# A minibinder against a halobacterial output domain

The target was a halobacterial output domain-containing protein from Halobacteria, possibly a single domain of it.

Target sequence: MTADKSPVHHDTLPEPTNLRDTLERAGIEHLDVDEERIVVIYQQAILMVTATDGQVTATQELDVELWEAAPRSTAPDSEAVLTSFTDELMAATSTPQ

The site lay mainly on the target's strands, where hydrophobic side chains were bordered by charged residues and loops. An 84-residue minibinder faced it with its second and third helices.

Starting binder: SEEERRAALGMIRYLENLVEYVHREVMKLGPKQRREWARKKRGTLALIRLLKIWASQGAYGAVLRLGEKIAAFTRELLENLKRQ

Predicted structure:
Amino acid sequence: MTADKSPVHHDTLPEPTNLRDTLERAGIEHLDVDEERIVVIYQQAILMVTATDGQVTATQELDVELWEAAPRSTAPDSEAVLTSFTDELMAATSTPQ
Amino acid sequence: SEEERRAALGMIRYLENLVEYVHREVMKLGPKQRREWARKKRGTLALIRLLKIWASQGAYGAVLRLGEKIAAFTRELLENLKRQ
Repeated sequence: MTADKSPVHHDTLPEPTNLRDTLERAGIEHLDVDEERIVVIYQQAILMVTATDGQVTATQELDVELWEAAPRSTAPDSEAVLTSFTDELMAATSTPQ
Repeated sequence: SEEERRAALGMIRYLENLVEYVHREVMKLGPKQRREWARKKRGTLALIRLLKIWASQGAYGAVLRLGEKIAAFTRELLENLKRQ
């Protein structure tokens, strides 16, 4: 069995969060898929973000999965992209100003 | 390959036409549906712009894989908006 090529990060936000509003505030391009999932464009990669304990408008638990890596990029590898996105998202939820 | 390039560019053109078609259909609906579409259209157009960049870099497989997903989401969105 080949190893999973699509790493998934399981993250807990510091508080229940409206992901749509947070992504807009952070200037991160995204497409709502449904009540629980948002496709995110980050550093030319495509991430699927899934609210695992609620809806994208009110969740504290989420999974971040890489759907497509940037094909020709000097961007960091897949794990670095996921970590960078998570850090930026956490900063946006923790910085009310 | 040239065949993959043509398929990728064809997918991008198809998506642009699909967005236009959905736009026309949504304009027949109420203001709530039109506001929801405006938000999702912005994201969809951003993804199409990324596909154009990937095509210019020769990443045709990625264009086709993501393009198929975008098309499916966009068609499903229209059906969901019509049910409201």

All structures and binding outcomes described here were computed by a model, and none was measured in an experiment. Every edit was to the binder, and each variant was built from, and compared with, the best design so far.

## The two contact helices

L to W at position 47, in helix 2, came out behind in the prediction. The leucine had rested against target L31 and I41, whereas the tryptophan variant could not be placed reliably. The indole may have been too bulky for this spot.

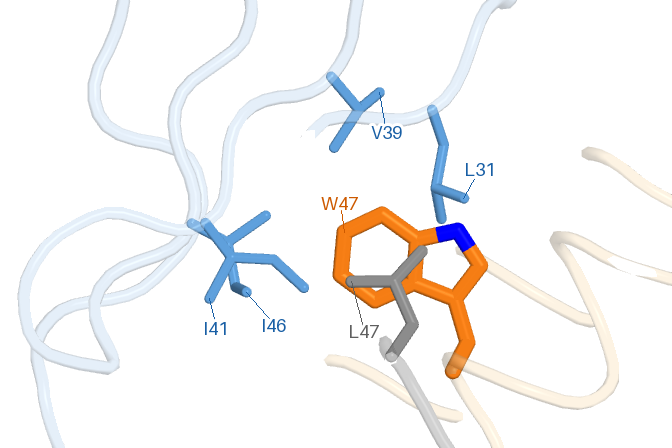
L to W at position 47 near target L31, V39, I41 and I46, with the old side chain gray, the new one orange and target residues blue. Only one of the repeated predictions is pictured each time, with dashes for its possible hydrogen bonds; only those that persist from model to model count as bonds in the text.

W to V at position 54 was predicted to be tolerated, but was not kept. Tryptophan had covered target I46, E68 and P71, while valine found no lasting partner. The binder shifted, and its R39 and K40 formed salt bridges with target E35 and D34, perhaps offsetting the lost packing.

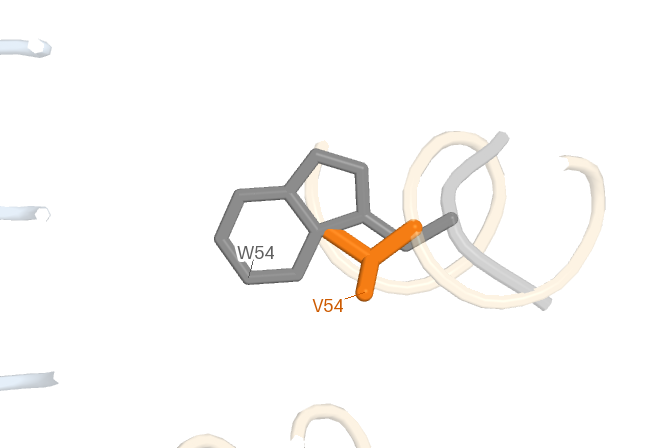
W to V at position 54, with the old binder laid onto the new pose and no target residue close enough to draw.

With R to Y at position 65, in helix 3, the design was less likely to bind, by the model. Arginine had formed a salt bridge with target E68, which neutral tyrosine could not reproduce. The binding arrangement became uncertain, suggesting that the charge pair mattered.

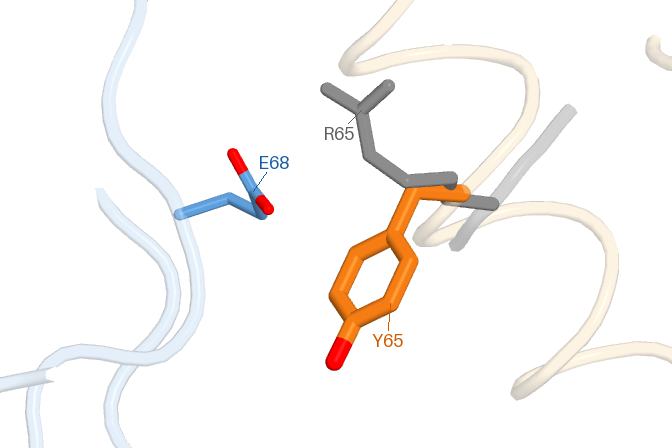
R to Y at position 65 beside target E68.

Q to K at position 57 was predicted to be damaging. Glutamine had lain against target R72, and with lysine the model found no dependable fit. Repulsion between the positive side chains was a plausible cause.

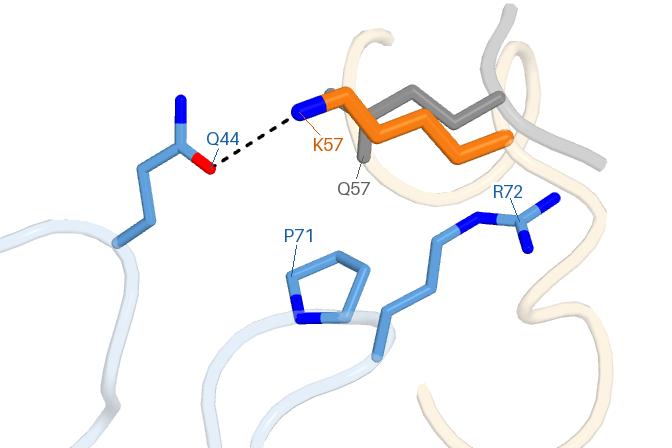
Q to K at position 57 near target Q44, P71 and R72.

W to Y at position 54 came out far ahead in the prediction and became the best design so far. Tyrosine gave up tryptophan's contacts with target I46 and E68, but kept P71 and hydrogen-bonded to the backbone of target Q44. Binder L50 also gained contact with target I41, and binder L66 with target E68. Since small valine had matched large tryptophan, the well-placed hydroxyl probably counted for more than size.

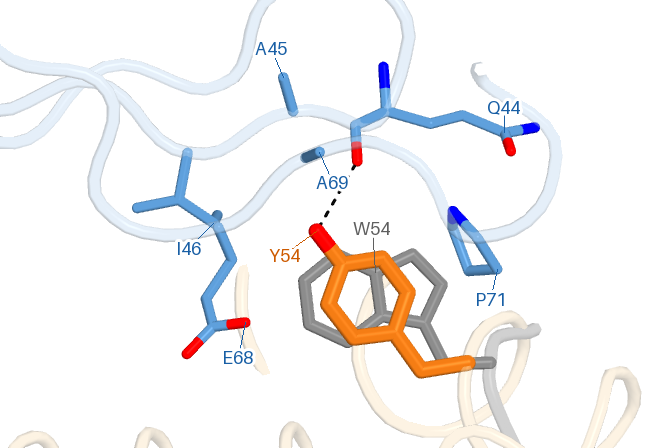
W to Y at position 54 among target Q44, I46, E68 and P71.

## Helix 2 across the strands

Together, G to N at position 43, A to I at position 46 and L to I at position 50 were predicted to be very damaging. Binder G43 had only grazed target H30 and L31, whereas N43 met L31 and hydrogen-bonded to the target D32 backbone. Position 46 exchanged target E29 for L31, and position 50 kept target I41 but lost Q44 and I46. Binder K40 also lost its packing against target L31 and D32. The losses may have outweighed the gains, but no single edit could be blamed.

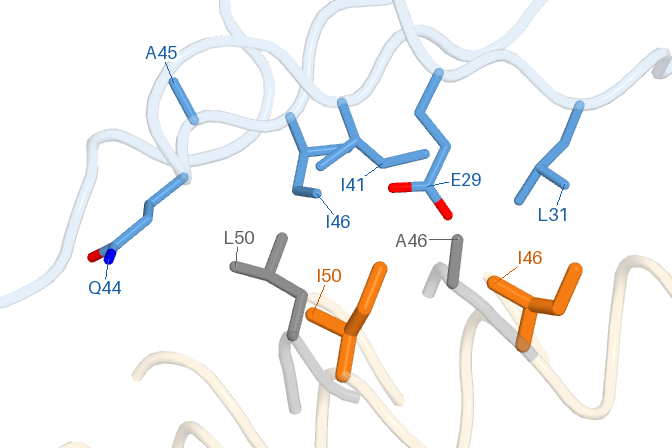
L to I at position 50 and A to I at position 46 near target E29, L31, I41, Q44 and I46.

Pairing G to L at position 43 with L to E at position 47 made binding far less likely, by the model. Binder L47 had sat against target L31, V39 and I41, and the variant gave no trustworthy complex. Burying a carboxylate there would be costly, although crowding at position 43 could also have contributed.

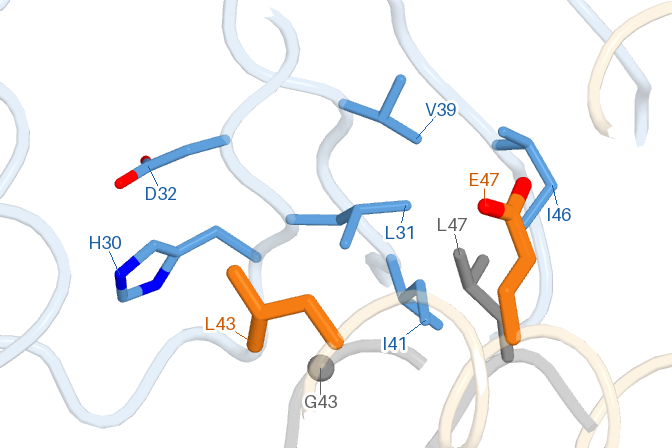
L to E at position 47 and G to L at position 43 near target H30, L31, V39 and I41.

R to S at position 39 came out behind in the prediction. Arginine had been close to the like charge of target R20, but had also formed a salt bridge with target D32. Serine made no consistent contact, and binder K40 lost its hold on D32. Relieving the repulsion apparently did not repay those losses.

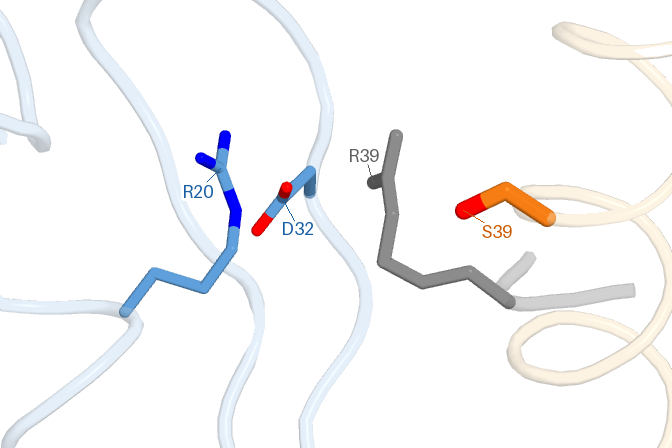
R to S at position 39 with target R20 and D32.

## The loop edge and helix 3

Q to E at position 57 with L to I at position 77 was predicted to be advantageous, and both edits were carried forward. Glutamine had touched target P71 and R72, while glutamate kept only P71. Position 77, previously without a regular partner, now brushed target L31. Binder K40 and Y54 gained hydrogen bonds to the backbones of target D32 and A69, respectively. A negative charge near target R72 may have helped, consistent with the lysine result, but neither edit was tested alone.

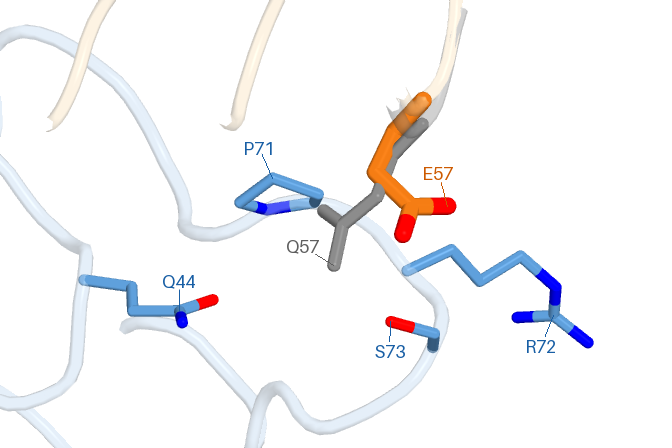
Q to E at position 57 near target Q44, P71 and R72.

F to Q at position 73 fell far behind in the prediction. The phenyl ring had spanned target V33, V39, M48 and W67, of which glutamine reached only V33. A polar amide was presumably a poor cover for this hydrophobic patch.

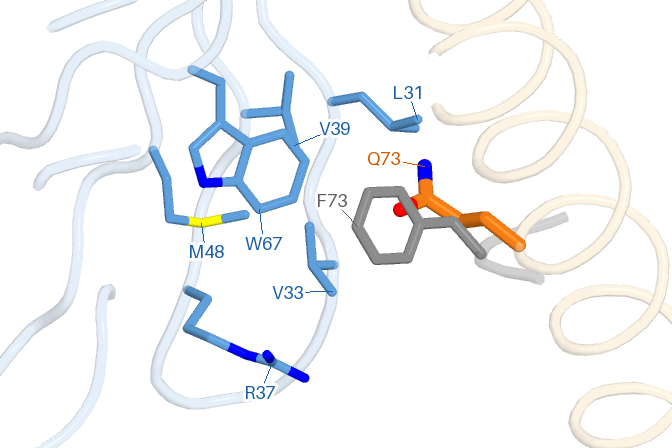
F to Q at position 73 among target V33, V39, M48 and W67.

I to K at position 77 left predicted binding about the same, and isoleucine stayed. Its glancing contact with target L31 disappeared with lysine, so that contact probably contributed little.

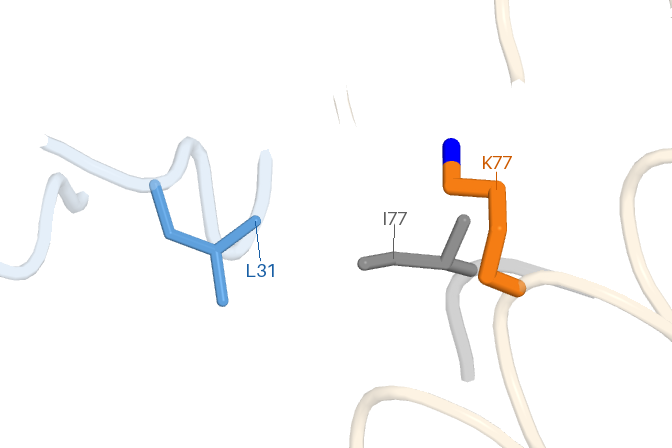
I to K at position 77 beside target L31.

## The polar rim and the hydrophobic centre

R to Y at position 39 came out level in the prediction and was not adopted. In place of arginine's salt bridge to target D32, tyrosine lay against target R20 and H30 and hydrogen-bonded to both. Unlike serine, it supplied replacement contacts, which may explain the even trade.

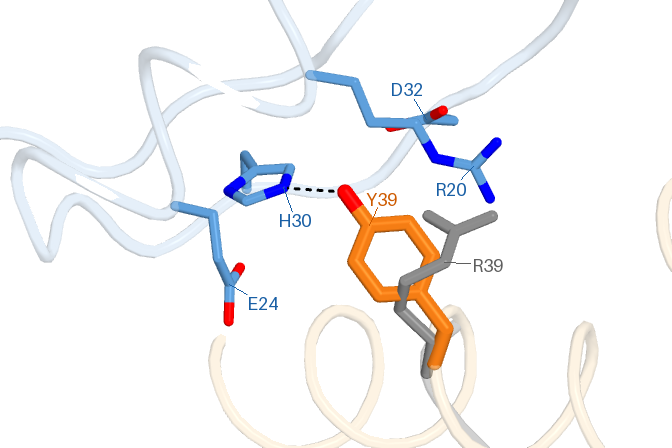
R to Y at position 39 near target R20, H30 and D32.

L to I at position 47 made the design more likely to bind, by the model, and was kept. Both isomers touched target L31, V39 and I41. Elsewhere, binder Y54 lost its hydrogen bond to target A69, and binder L66 its contact with target E68. The contacts did not explain the gain, though the beta-branched shape may have fitted more closely.

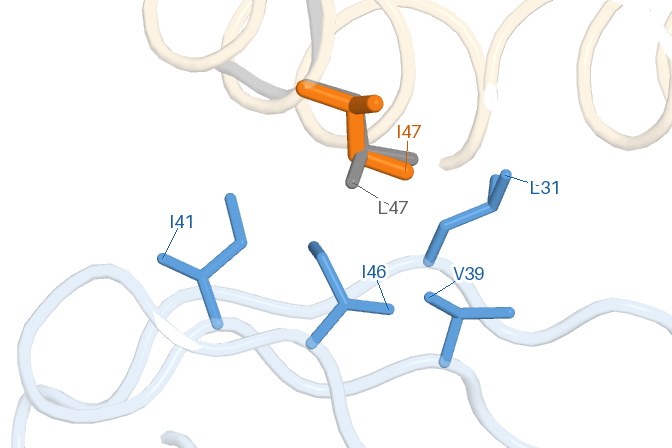
L to I at position 47 with target L31, V39, I41 and I46.

A variant combining R to K at position 49, L to F at position 50 and F to D at position 73 came out far behind in the prediction. Binder R49 had formed a salt bridge with target E29, binder L50 had met target I41, Q44 and I46, and binder F73 had covered the patch around target V33. No convincing complex remained. Aspartate on that patch was a likely liability, given the glutamine result, but its effect was not isolated.

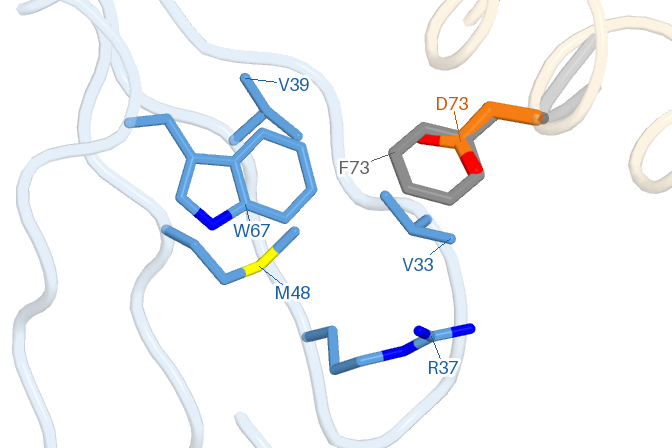
F to D at position 73 near target V33, V39, M48 and W67, with the variant laid onto the earlier design's pose.

I to M at position 47, Y to L at position 54 and R to E at position 65 were jointly predicted to be severely damaging. The old residues had provided packing around target V39, the hydrogen bond to target Q44 and the salt bridge to target E68. The variant's placement was unreliable. Leucine lacked the hydroxyl, glutamate could repel E68 and methionine was more flexible, so any of them might have contributed.

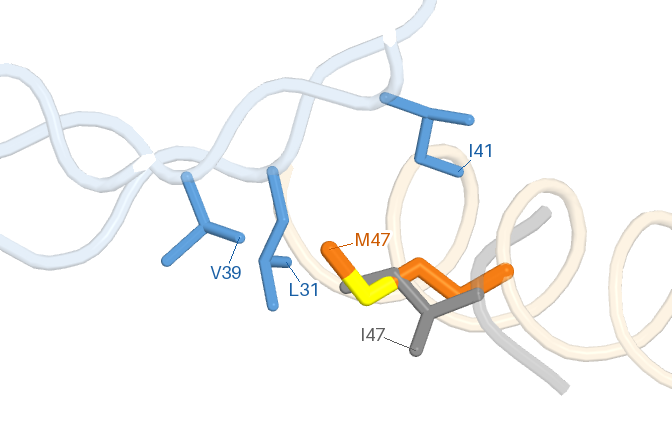
I to M at position 47 with target L31, V39 and I41.

## Helix 3 along target W67 and E68

L to Q at position 66, F to L at position 73 and E to M at position 76 together came out ahead in the prediction, giving a new best design so far. Where binder L66 had touched only target I46, glutamine also reached W67 and E68, hydrogen-bonding to E68 and the W67 backbone. Binder L73 retained target V33 and W67 but lost V39 and M48. Methionine only skimmed the surface, yet removed a negative charge close to target D34. Binder Y54 also gained contact with target I46. The credit belonged to the set.

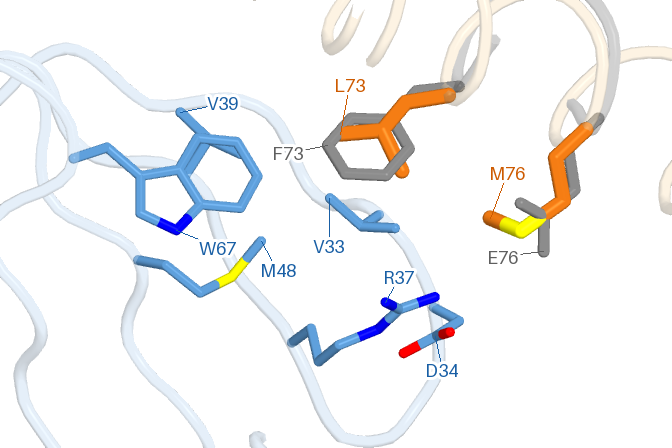
F to L at position 73 and E to M at position 76 near target V33, D34, R37 and W67.

Q to A at position 66 was predicted to be tolerated, with no gain, so glutamine remained. Alanine lost the hydrogen bonds and scarcely reached target I46 and E68, while binder Y54 regained its bond to the target A69 backbone. Glutamine's contacts thus seemed dispensable, and were unlikely to explain the preceding gain alone.

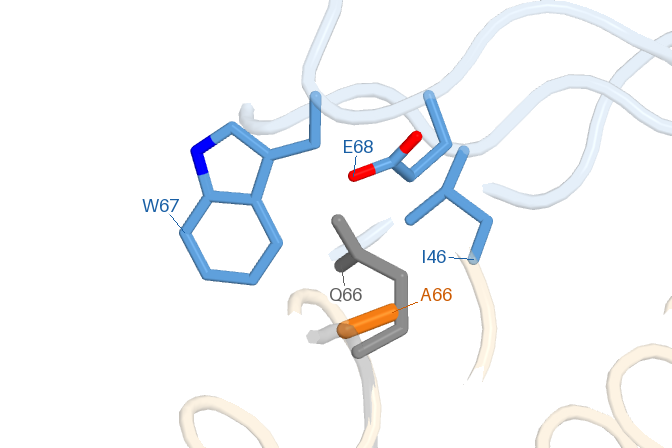
Q to A at position 66 with target I46, W67 and E68.

## The flank of helix 2

T to L at position 44 with L to F at position 51 left the design about as likely to bind, by the model, and neither edit was kept. Position 44 went from grazing target L31 to resting on it, while position 51 stayed at the margin of target I46. Binder I47 lost contact with target V39, possibly cancelling any benefit.

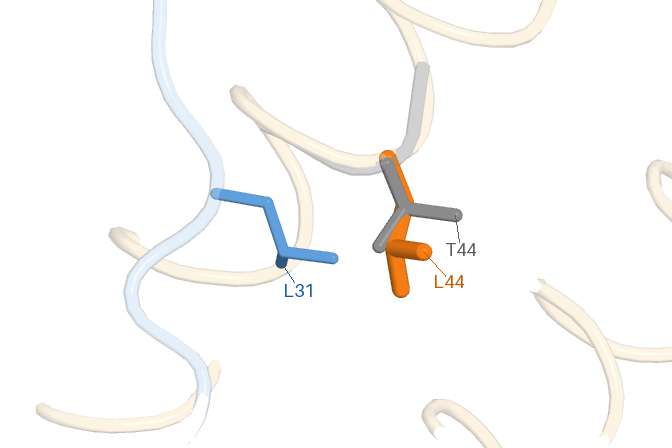
T to L at position 44 beside target L31.

## The whole interface

The best design overall carried the edited residues I47, Y54, E57, Q66, L73, M76 and I77. It came out far ahead of the start in the prediction, and its interface was modelled with confidence.

Final binder: SEEERRAALGMIRYLENLVEYVHREVMKLGPKQRREWARKKRGTLAIIRLLKIYASEGAYGAVLRQGEKIAALTRMILENLKRQ

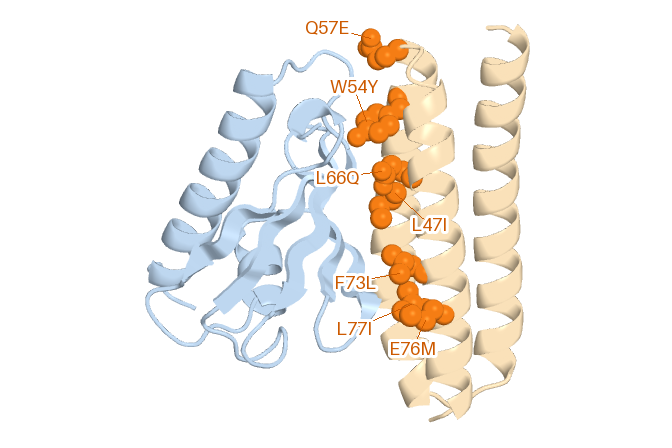
The final complex, with the target pale blue, the binder pale orange and side chains that differ from the start as orange spheres.

On helix 2, the predictions favored isoleucine at position 47 against target L31, V39 and I41, and tyrosine at position 54 to reach the target Q44 backbone. Leucine at position 50 lay between them, though it was never varied alone. On helix 3, they favored a hydrophobic residue at position 73, phenylalanine or leucine, over target V33 and W67.

Around this centre, they favored arginine at position 65 opposite target E68, and a side chain long enough to reach the target from position 39. Glutamate at position 57, which formed a salt bridge with target R72 in the final model, and an uncharged residue at position 76 had support only in combination with other edits. Positions 66 and 77 appeared permissive. The choices to avoid, by the model, were great bulk at position 47, polar residues at position 73, a positive charge beside target R72, and giving up a salt bridge without replacement contacts.